Tuning an antibody Fv against desulfoferrodoxin

The target is desulfoferrodoxin from Candidatus Onthousia, possibly a single domain of it: MKIYVCKKCGNVILKLEDKSEALVCCGEKMTLVEANTTEAATEKHLPVYEIKDGMINIKVGEVEHPMTDEHYISFIILASDDNYMIKKLTAGDKPEASFPYDKSYNKIYAYCNLHSLWLTEIK

The starting binder is an antibody Fv: VH: QVQLKQSGPGLVQPSQSLSITCTVSGFSLNDYAIHWVRQSPGKGLEWLGLIITGEEIEYSPAFISRLSISEDNSKSQVFFKMNSLQADDTAIYFCARGPKGGGNKAMYYWGQGTSVTVSS VL: DIVMTQSQKFMSTTVGDRVSITCKASQNVDSFLAWYQQKPGQSPKLLIYSATKRRTGVPDRFTGSGSGTDFTLTISNMQSEDLADYFCQQLKPQPPYTFGGGTKLEIK

In silico complex, binder last:
């Protein structure tokens, strides 16, 4: 899974087919984002989860992340090798998502508009 | 809790320099952009520049030749310096905080303003 | 530089009315537009960001609309505390980030 961001305007894209690296936004090459590389509070950014009754309930993070206009979790992704489920969030939402779960899903991503991408592996 | 506190009113003589300090509290300069804006009766609101600590500084092209923005993160301070002031630089000067990226640079929190008069 | 034009410098209105303030950009700014309110002797206050999104705590009688070059701030059910100057600002990610000339709301 490859996520790119524009540092100028904040466009975030998920690249579904990995062909060329010629992704340009606002006159510059988009930045490939690597999870868990930003220095910030891990207790607020690393997704935590509970699997119950065929559902996965996700919170970002162990300590609740802010959800203000200027500092928020933009989306949560539950991922397997072949499938993605995405919850889009905005300011004022709780930093949470619930998805139907099966054990093929093994990764949870959360994106903070200030502190970038965070990944928790299931299990 | 978020505050931007500016240095007091200034009287500046023609051709001299203006210096204003914006002292911030309730947030880290690493996480937000600090903008400088002035307001005058004749020109309204004018964006002058911004600083994002450790990343970038942007200046308005109209002011880049005489404007310098810097910071001291350990003191939570941003410094504004403009050289060669003339009478039409008489204005209220503001510092303001906005998001550092993500396509939203709107200024959510403003300092109280520094009234600057350029007189001989 | 992108020129932001607020064609009406003054607007007269009455409490309870619907007021629309316009802002036109000289070129496409997508949705990178903010609206500010300013009362005499005070700093500007952000009302709307990204053209249509209300800042948390702003009353829902304030509505931003438009994209590209034509933008509108609408105040429904006008209140006396809404008497102020209103400014648009384009924030397209390339400096300078220019303001409109302002629109003053007056009671009449």
């Amino acid at each position: 899974m490859k996520i790119y961001v524009c540092k100028k305007c904040g466009n975030v894209i998920l690249k579904l087919e990995d062909k060329s690296e010629a992704l340009v936004c606002c006159g510059e090459k988009m930045t490939l984002v690597e999870a868990n590389t930003t220095e910030a509070a891990t207790e607020k950014h690393l997704p935590v989860y509970e699997i119950k009754d065929g559902m996965i309930n996700i919170k970002v993070g162990e300590v609740e992340h802010p959800m203000t206009d200027e500092h928020y979790i933009s989306f949560i992704i539950l991922a397997s090798d072949d499938n993605y489920m995405i919850k889009k969030l905005t300011a004022g939402d709780k930093p949470e998502a619930s998805f139907p779960y099966d054990k093929s899903y093994n990764k949870i991503y959360a994106y903070c508009n200030l502190h970038s991408l965070w990944l928790t592996e299931i299990k | 809790q978020v505050q931007l506190k500016q240095s007091g009113p200034g009287l500046v003589q023609p051709s001299q320099s203006l210096s204003i300090t914006c002292t911030v509290s309730g947030f880290s300069l690493n996480d937000y952009a600090i903008h400088w804006v002035r307001q005058s009766p004749g020109k309204g609101l004018e964006w002058l520049g911004l600083i994002i600590t450790g990343e970038e500084i942007e200046y308005s092209p109209a002011f880049i030749s005489r404007l310098s923005i810097s910071e001291d993160n350990s003191k939570s301070q941003v410094f504004f310096k403009m050289n060669s002031l003339q009478a039409d630089d008489t204005a209220i000067y503001f510092c303001a905080r906005g998001p550092k990226g993500g396509g939203n640079k709107a200024m959510y929190y403003w300092g109280q303003g520094t009234s600057v008069t350029v007189s001989s | 530089d992108i020129v932001m034009t607020q064609s009406q410098k003054f607007m007269s209105t009455t409490v309870g009315d619907r007021v629309s303030i316009t802002c036109k950009a000289s070129q496409n700014v997508d949705s990178f537009l903010a609206w500010y309110q300013q009362k005499p002797g005070q700093s500007p206050k952000l009302l709307i960001y990204s053209a249509t999104k209300r800042r948390t705590g702003v009353p829902d009688r304030f509505t931003g609309s438009g994209s590209g070059t034509d933008f509108t701030l609408t105040i429904s059910n006008m209140q006396s505390e809404d008497l102020a100057d209103y400014f648009c600002q384009q924030l397209k990610p390339q400096p300078p980030y220019t303001f409109g000339g302002g629109t003053k709301l007056e009671i009449k």

The site is mostly loop, comprising K7, K8, C9, C26, D69, E70, H71, Y72, N113 and L114, with C6, G10 and H115 contributed by strands. Target residues carry no prefix, while the binder's heavy and light chains are marked H: and L:. Numbering runs sequentially along each chain and follows no antibody scheme. Each trial modifies the best design so far, called the parent. Nothing here is measured in a laboratory: every structure and every outcome is computed.

In trial 1 the binder is modified through H:D31→Y, and its predicted affinity falls. The parent's aspartate, in CDR-H1, hydrogen-bonds to the target's H115. The variant cannot be placed reliably, so the tyrosine's contacts are unknown, but a long aromatic side chain is probably a poor substitute for a short hydrogen-bond acceptor.

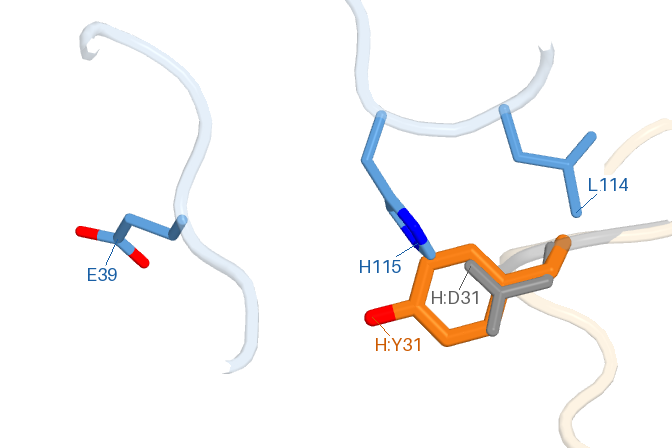
H:D31→Y is shown near E39, L114 and H115, with the old side chain gray, the new one orange and target residues blue. Dashes in these pictures mark polar contacts in a single prediction; only those that persist from model to model count as bonds in the text.

In trial 2, H:Y108→D is predicted to reduce affinity sharply compared with the parent. This CDR-H3 tyrosine rests against D69 and E70, and without it no dependable binding pose emerges. The swap removes a broad packing surface and brings a negative charge toward two acidic residues, and either could account for the loss.

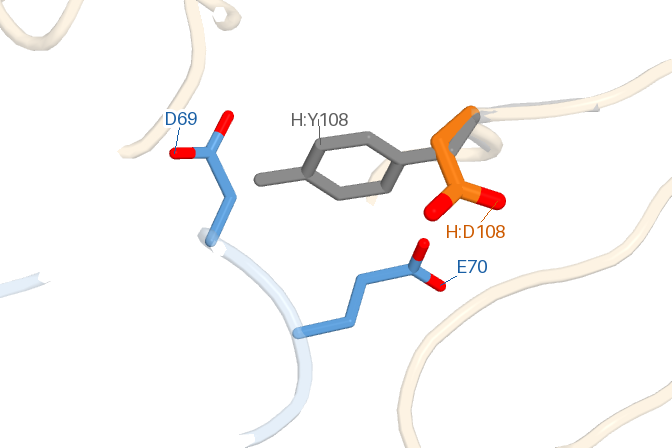
H:Y108→D is shown beside D69 and E70, with the variant overlaid on the parent's pose.

Trial 3 pairs H:D31→N with H:R97→N, and the computed affinity appears much lower than the parent's. The swaps alter the hydrogen-bond partner of H115 and remove the CDR-H3 arginine that forms a salt bridge with E70. Asparagine can still hydrogen-bond, but it has neither the charge nor the reach of arginine. The lost bridge is a plausible cause, although the pose is uncertain and the swaps cannot be separated.

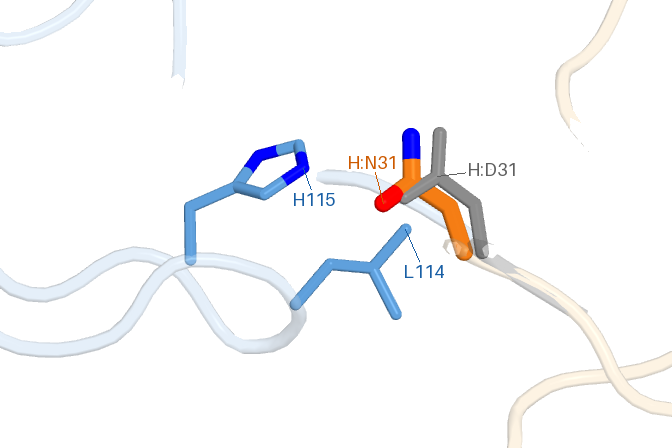
H:D31→N is shown with L114 and H115.

Trial 4 combines H:K100→E, H:Y108→N and L:Y49→W, and computationally this binder fares far worse than the parent. Beforehand, H:K100 only grazes L114, H:Y108 covers D69 and E70, and the framework residue L:Y49 leans on D69. Afterward the complex is too uncertain to read. Changing both rings around D69 while adding negative charge near an acidic loop offers several ways to lose.

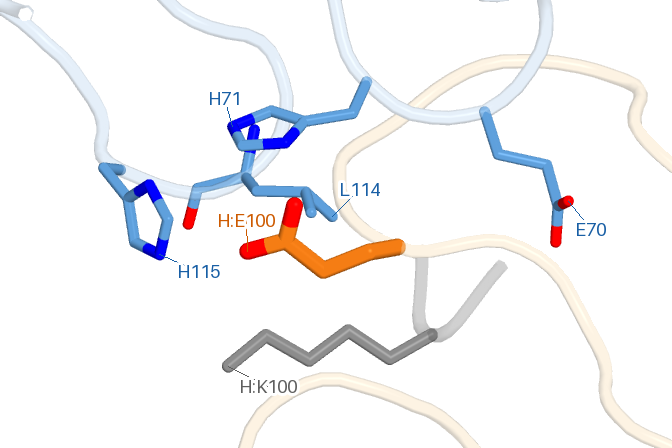
H:K100→E is shown near E70, H71, L114 and H115, with the variant overlaid on the parent's pose.

The variant in trial 5, with H:Y32→V and H:G103→Y, is expected to lose a great deal of affinity. In the parent, H:Y32 of CDR-H1 spans E70 and L114, and H:G103 of CDR-H3 makes a backbone-to-backbone hydrogen bond with C9. No trustworthy pose is found for the variant. Valine may be too short to span the same gap, and tyrosine may crowd a close backbone approach.

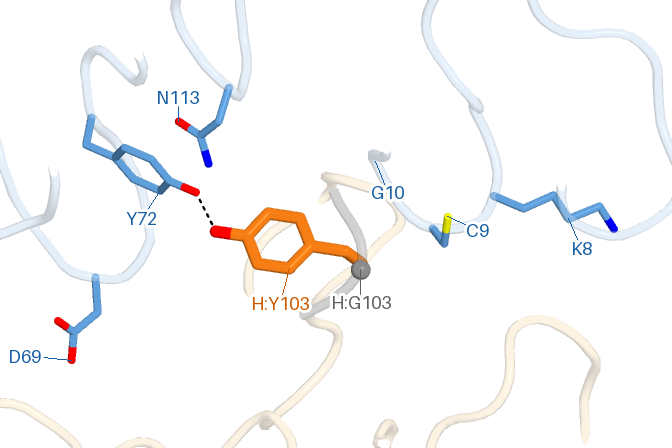
H:G103→Y is shown among K8, C9, G10, D69, Y72 and N113.

Once H:Y32→R, H:G102→H and L:F32→I are made in trial 6, the modelled interaction is badly undermined. The swaps remove the ring lying on E70 and L114, enlarge a glycine that brushes C9 and G10, and replace the CDR-L1 ring that packs against C9. Arginine might in principle pair with E70, but the variant's placement is too doubtful to show this or to single out a culprit.

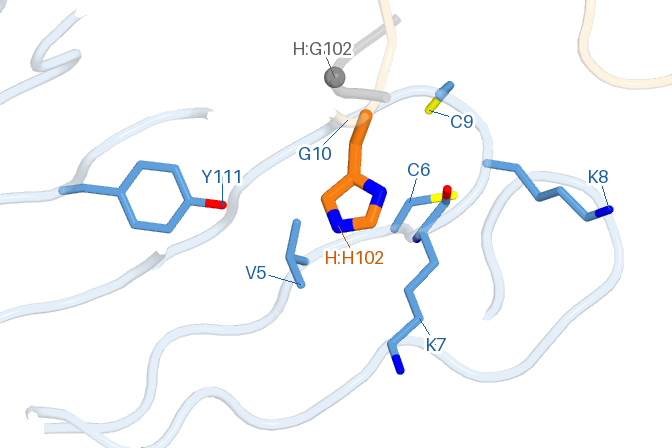
H:G102→H is shown beside the target stretch from V5 to G10 and Y111.

In trial 7 the binder is modified through H:I52→L and H:Y108→F, and its predicted affinity rises. Position H:52, in CDR-H2, makes no lasting target contact with either side chain. Phenylalanine at H:108 packs against D69 and E70 just as tyrosine does, suggesting that the hydroxyl is dispensable. Nearby, H:P99 loses its contact with E70. These contacts do not explain the gain, and neither swap can claim it alone. Both pass into the new parent.

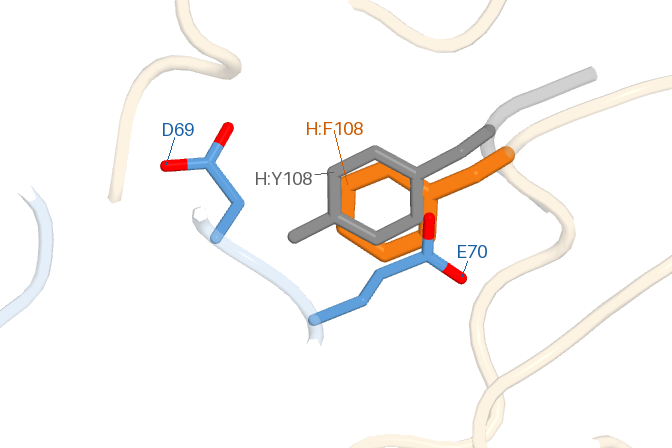
H:Y108→F is shown beside D69 and E70.

In trial 8, the combination of H:G103→Y, H:F108→R and L:P93→E is predicted to reduce affinity greatly. It alters the glycine bonded to C9, the ring on D69 and E70, and a CDR-L3 proline nestled against K8, C9 and C26. On paper, arginine complements the acidic pair and glutamate complements K8, yet no convincing complex results. Matching charges evidently does not make up for what these swaps disturb together.

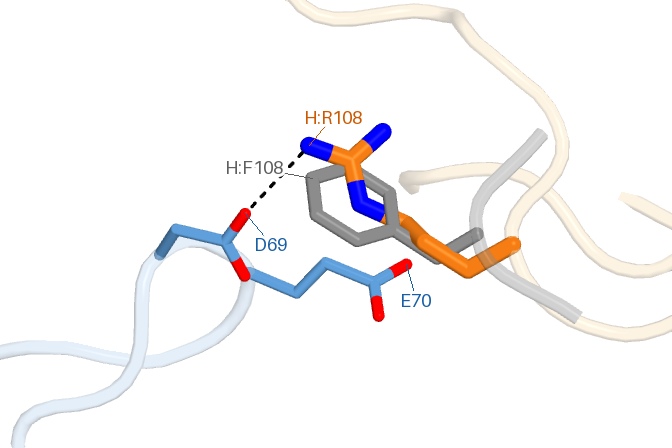
H:F108→R is shown beside D69 and E70.

Trial 9 introduces H:G102→F, H:F108→I and L:F32→W, and the modelled affinity appears far below the parent's. Where glycine skims K7 through G10, H:F102 packs against V5, K7 and G10. L:W32 keeps the contact with C9, and H:P99 regains E70. However, H:I108 reaches only E70, giving up D69, and L:P93 loses C26. The bulkier residues may shift the fit, though none is tested alone. New contacts need not mean a better interface.

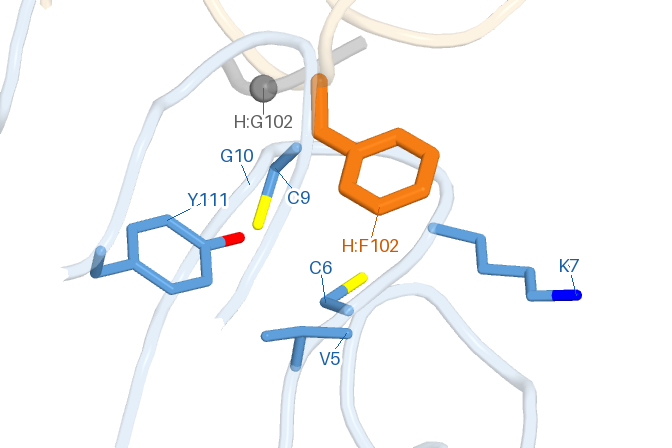
H:G102→F is shown with V5, C6, K7, C9, G10 and Y111.

Trial 10 combines H:Y32→L and L:P93→W, and computationally the binder compares very unfavorably with the parent. One swap takes the aromatic ring off E70 and L114, and the other replaces the compact proline at K8, C9 and C26 with the largest side chain. The pose is unresolved, but both newcomers are hydrophobic, so shape may matter more here than hydrophobicity alone.

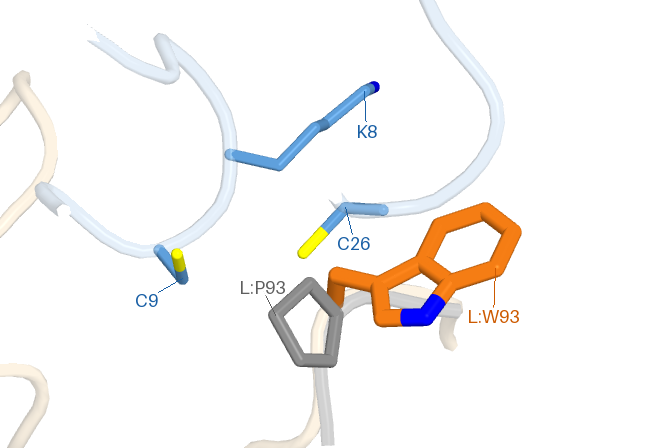
L:P93→W is shown near K8, C9 and C26.

The variant in trial 11, carrying H:F108→H and L:F32→Y, is expected to lose much of the parent's affinity. The original phenylalanines pack on the D69–E70 pair and on C9, respectively, and their replacements yield no reliable pose. Both positions remain aromatic but become more polar. Histidine's smaller ring, the added hydroxyl near C9, or both may be responsible.

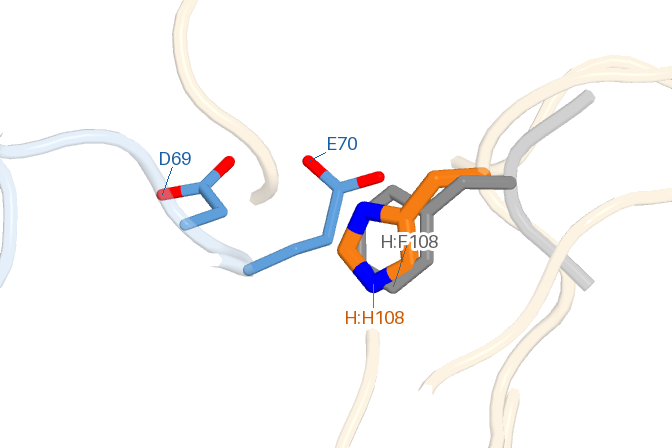
H:F108→H is shown beside D69 and E70.

Once L:P93→D is made in trial 12, the predicted interaction is weakened. Proline packs against K8, C9 and C26, whereas aspartate retains only a glancing contact with C26 and forms no salt bridge with K8. H:P99 recovers its contact with E70, but this does not compensate. The single swap suggests that proline's snug nonpolar ring, and perhaps its stiffening of the loop, suits this patch.

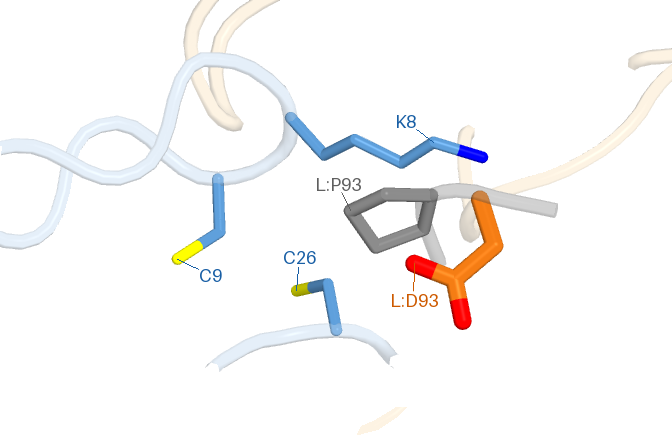
L:P93→D is shown near K8, C9 and C26.

In trial 13 the binder is modified through H:R97→Y, and its computed affinity falls steeply. Tyrosine cannot reproduce the salt bridge to E70, and the binder no longer settles into a credible pose. This swap isolates the position and, in agreement with trial 3, points to a need for a long, positively charged side chain.

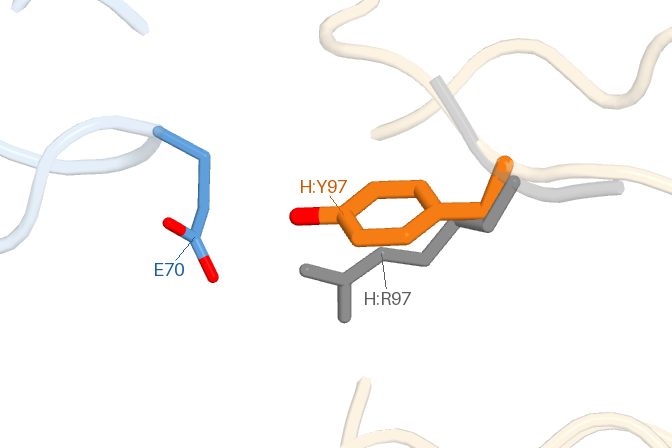
H:R97→Y is shown with E70.

In trial 14, the combination of L:K92→Y, L:Q94→N and L:Y97→F is predicted to enhance affinity. None of the three original CDR-L3 residues holds a steady contact with the target, and L:Y92 and L:F97 do not either. L:N94, however, gains a hydrogen bond to K8, perhaps because its shorter side chain positions the amide better. That bond is the visible change, but the other swaps could help by shaping the loop. All three are carried forward.

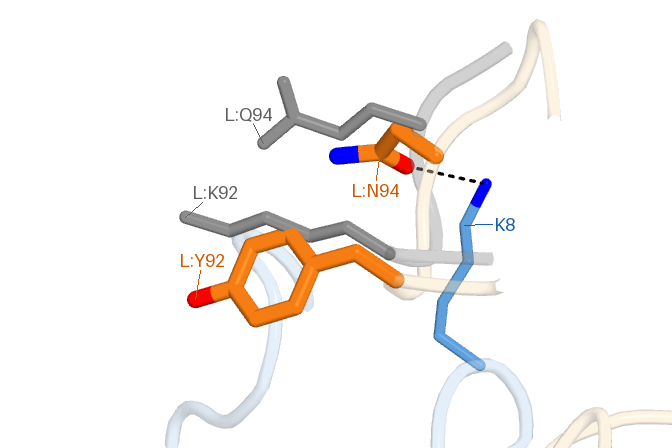
L:Q94→N and L:K92→Y are shown with K8.

Trial 15 makes H:G98→T, and the predicted affinity appears higher than the parent's. The glycine has no stable target contact, and threonine only just reaches E70. The larger changes lie elsewhere: H:D31 now packs against H115, H:P99 against E70 and H:K100 against L114, while the backbone bond between H:G103 and C9 disappears. Threonine restricts the backbone more than glycine does, so it may act by reshaping CDR-H3. The swap is kept.

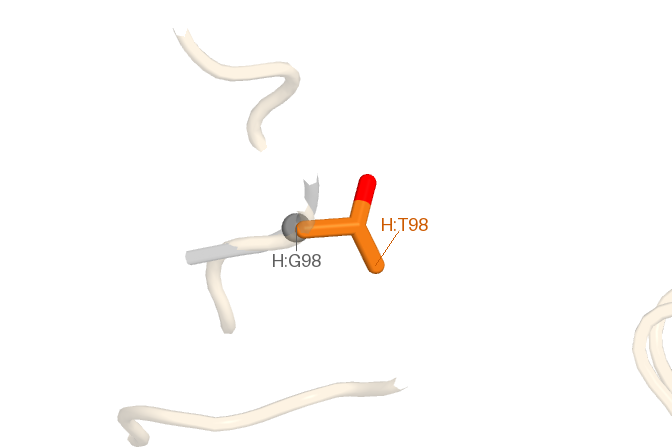
H:G98→T is shown with no target residue close enough to be drawn.

The best design carries H:I52→L, H:G98→T, H:Y108→F, L:K92→Y, L:Q94→N and L:Y97→F. Its interface is modelled with confidence, and its predicted binding is far better than that of the starting Fv.

Its sequence is: VH: QVQLKQSGPGLVQPSQSLSITCTVSGFSLNDYAIHWVRQSPGKGLEWLGLILTGEEIEYSPAFISRLSISEDNSKSQVFFKMNSLQADDTAIYFCARTPKGGGNKAMFYWGQGTSVTVSS VL: DIVMTQSQKFMSTTVGDRVSITCKASQNVDSFLAWYQQKPGQSPKLLIYSATKRRTGVPDRFTGSGSGTDFTLTISNMQSEDLADYFCQQLYPNPPFTFGGGTKLEIK

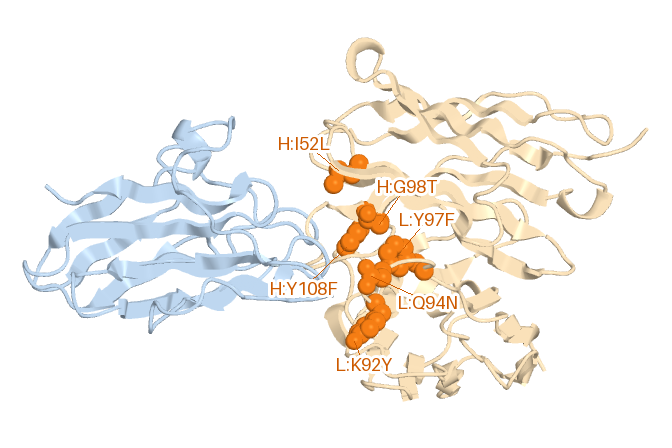
The final complex is shown with the target pale blue, the binder pale orange and the side chains that differ from the start as orange spheres.

For this target, the predictions favor a binder that surrounds the acidic D69–E70 loop. E70 calls for the positive charge of H:R97, with packing from H:Y32, H:P99 and an uncharged six-membered aromatic ring at H:108. D69 lies against that ring and L:Y49, and takes hydrogen bonds from L:Y49, L:T56 and, through its backbone, H:N104, which also packs on Y72. Alongside, H:Y32 and H:K100 cover L114, and the short acceptor H:D31 suits H115.

Around K8, C9 and C26, the predictions favor nonpolar packing from L:F32 and the compact L:P93, edged with hydrogen bonds: L:N94 to K8, H:K105 to the backbone of K8, and H:G101 to G10, backbone to backbone. They disfavor removing the arginine at H:97, placing an acid at H:108 or L:93, and putting tyrosine at H:31. Enlarging H:G102 or H:G103 and replacing H:Y32 or L:F32 also look unwise, though that evidence comes only from combined swaps. The more promising changes keep the main contacts and adjust the residues beside them.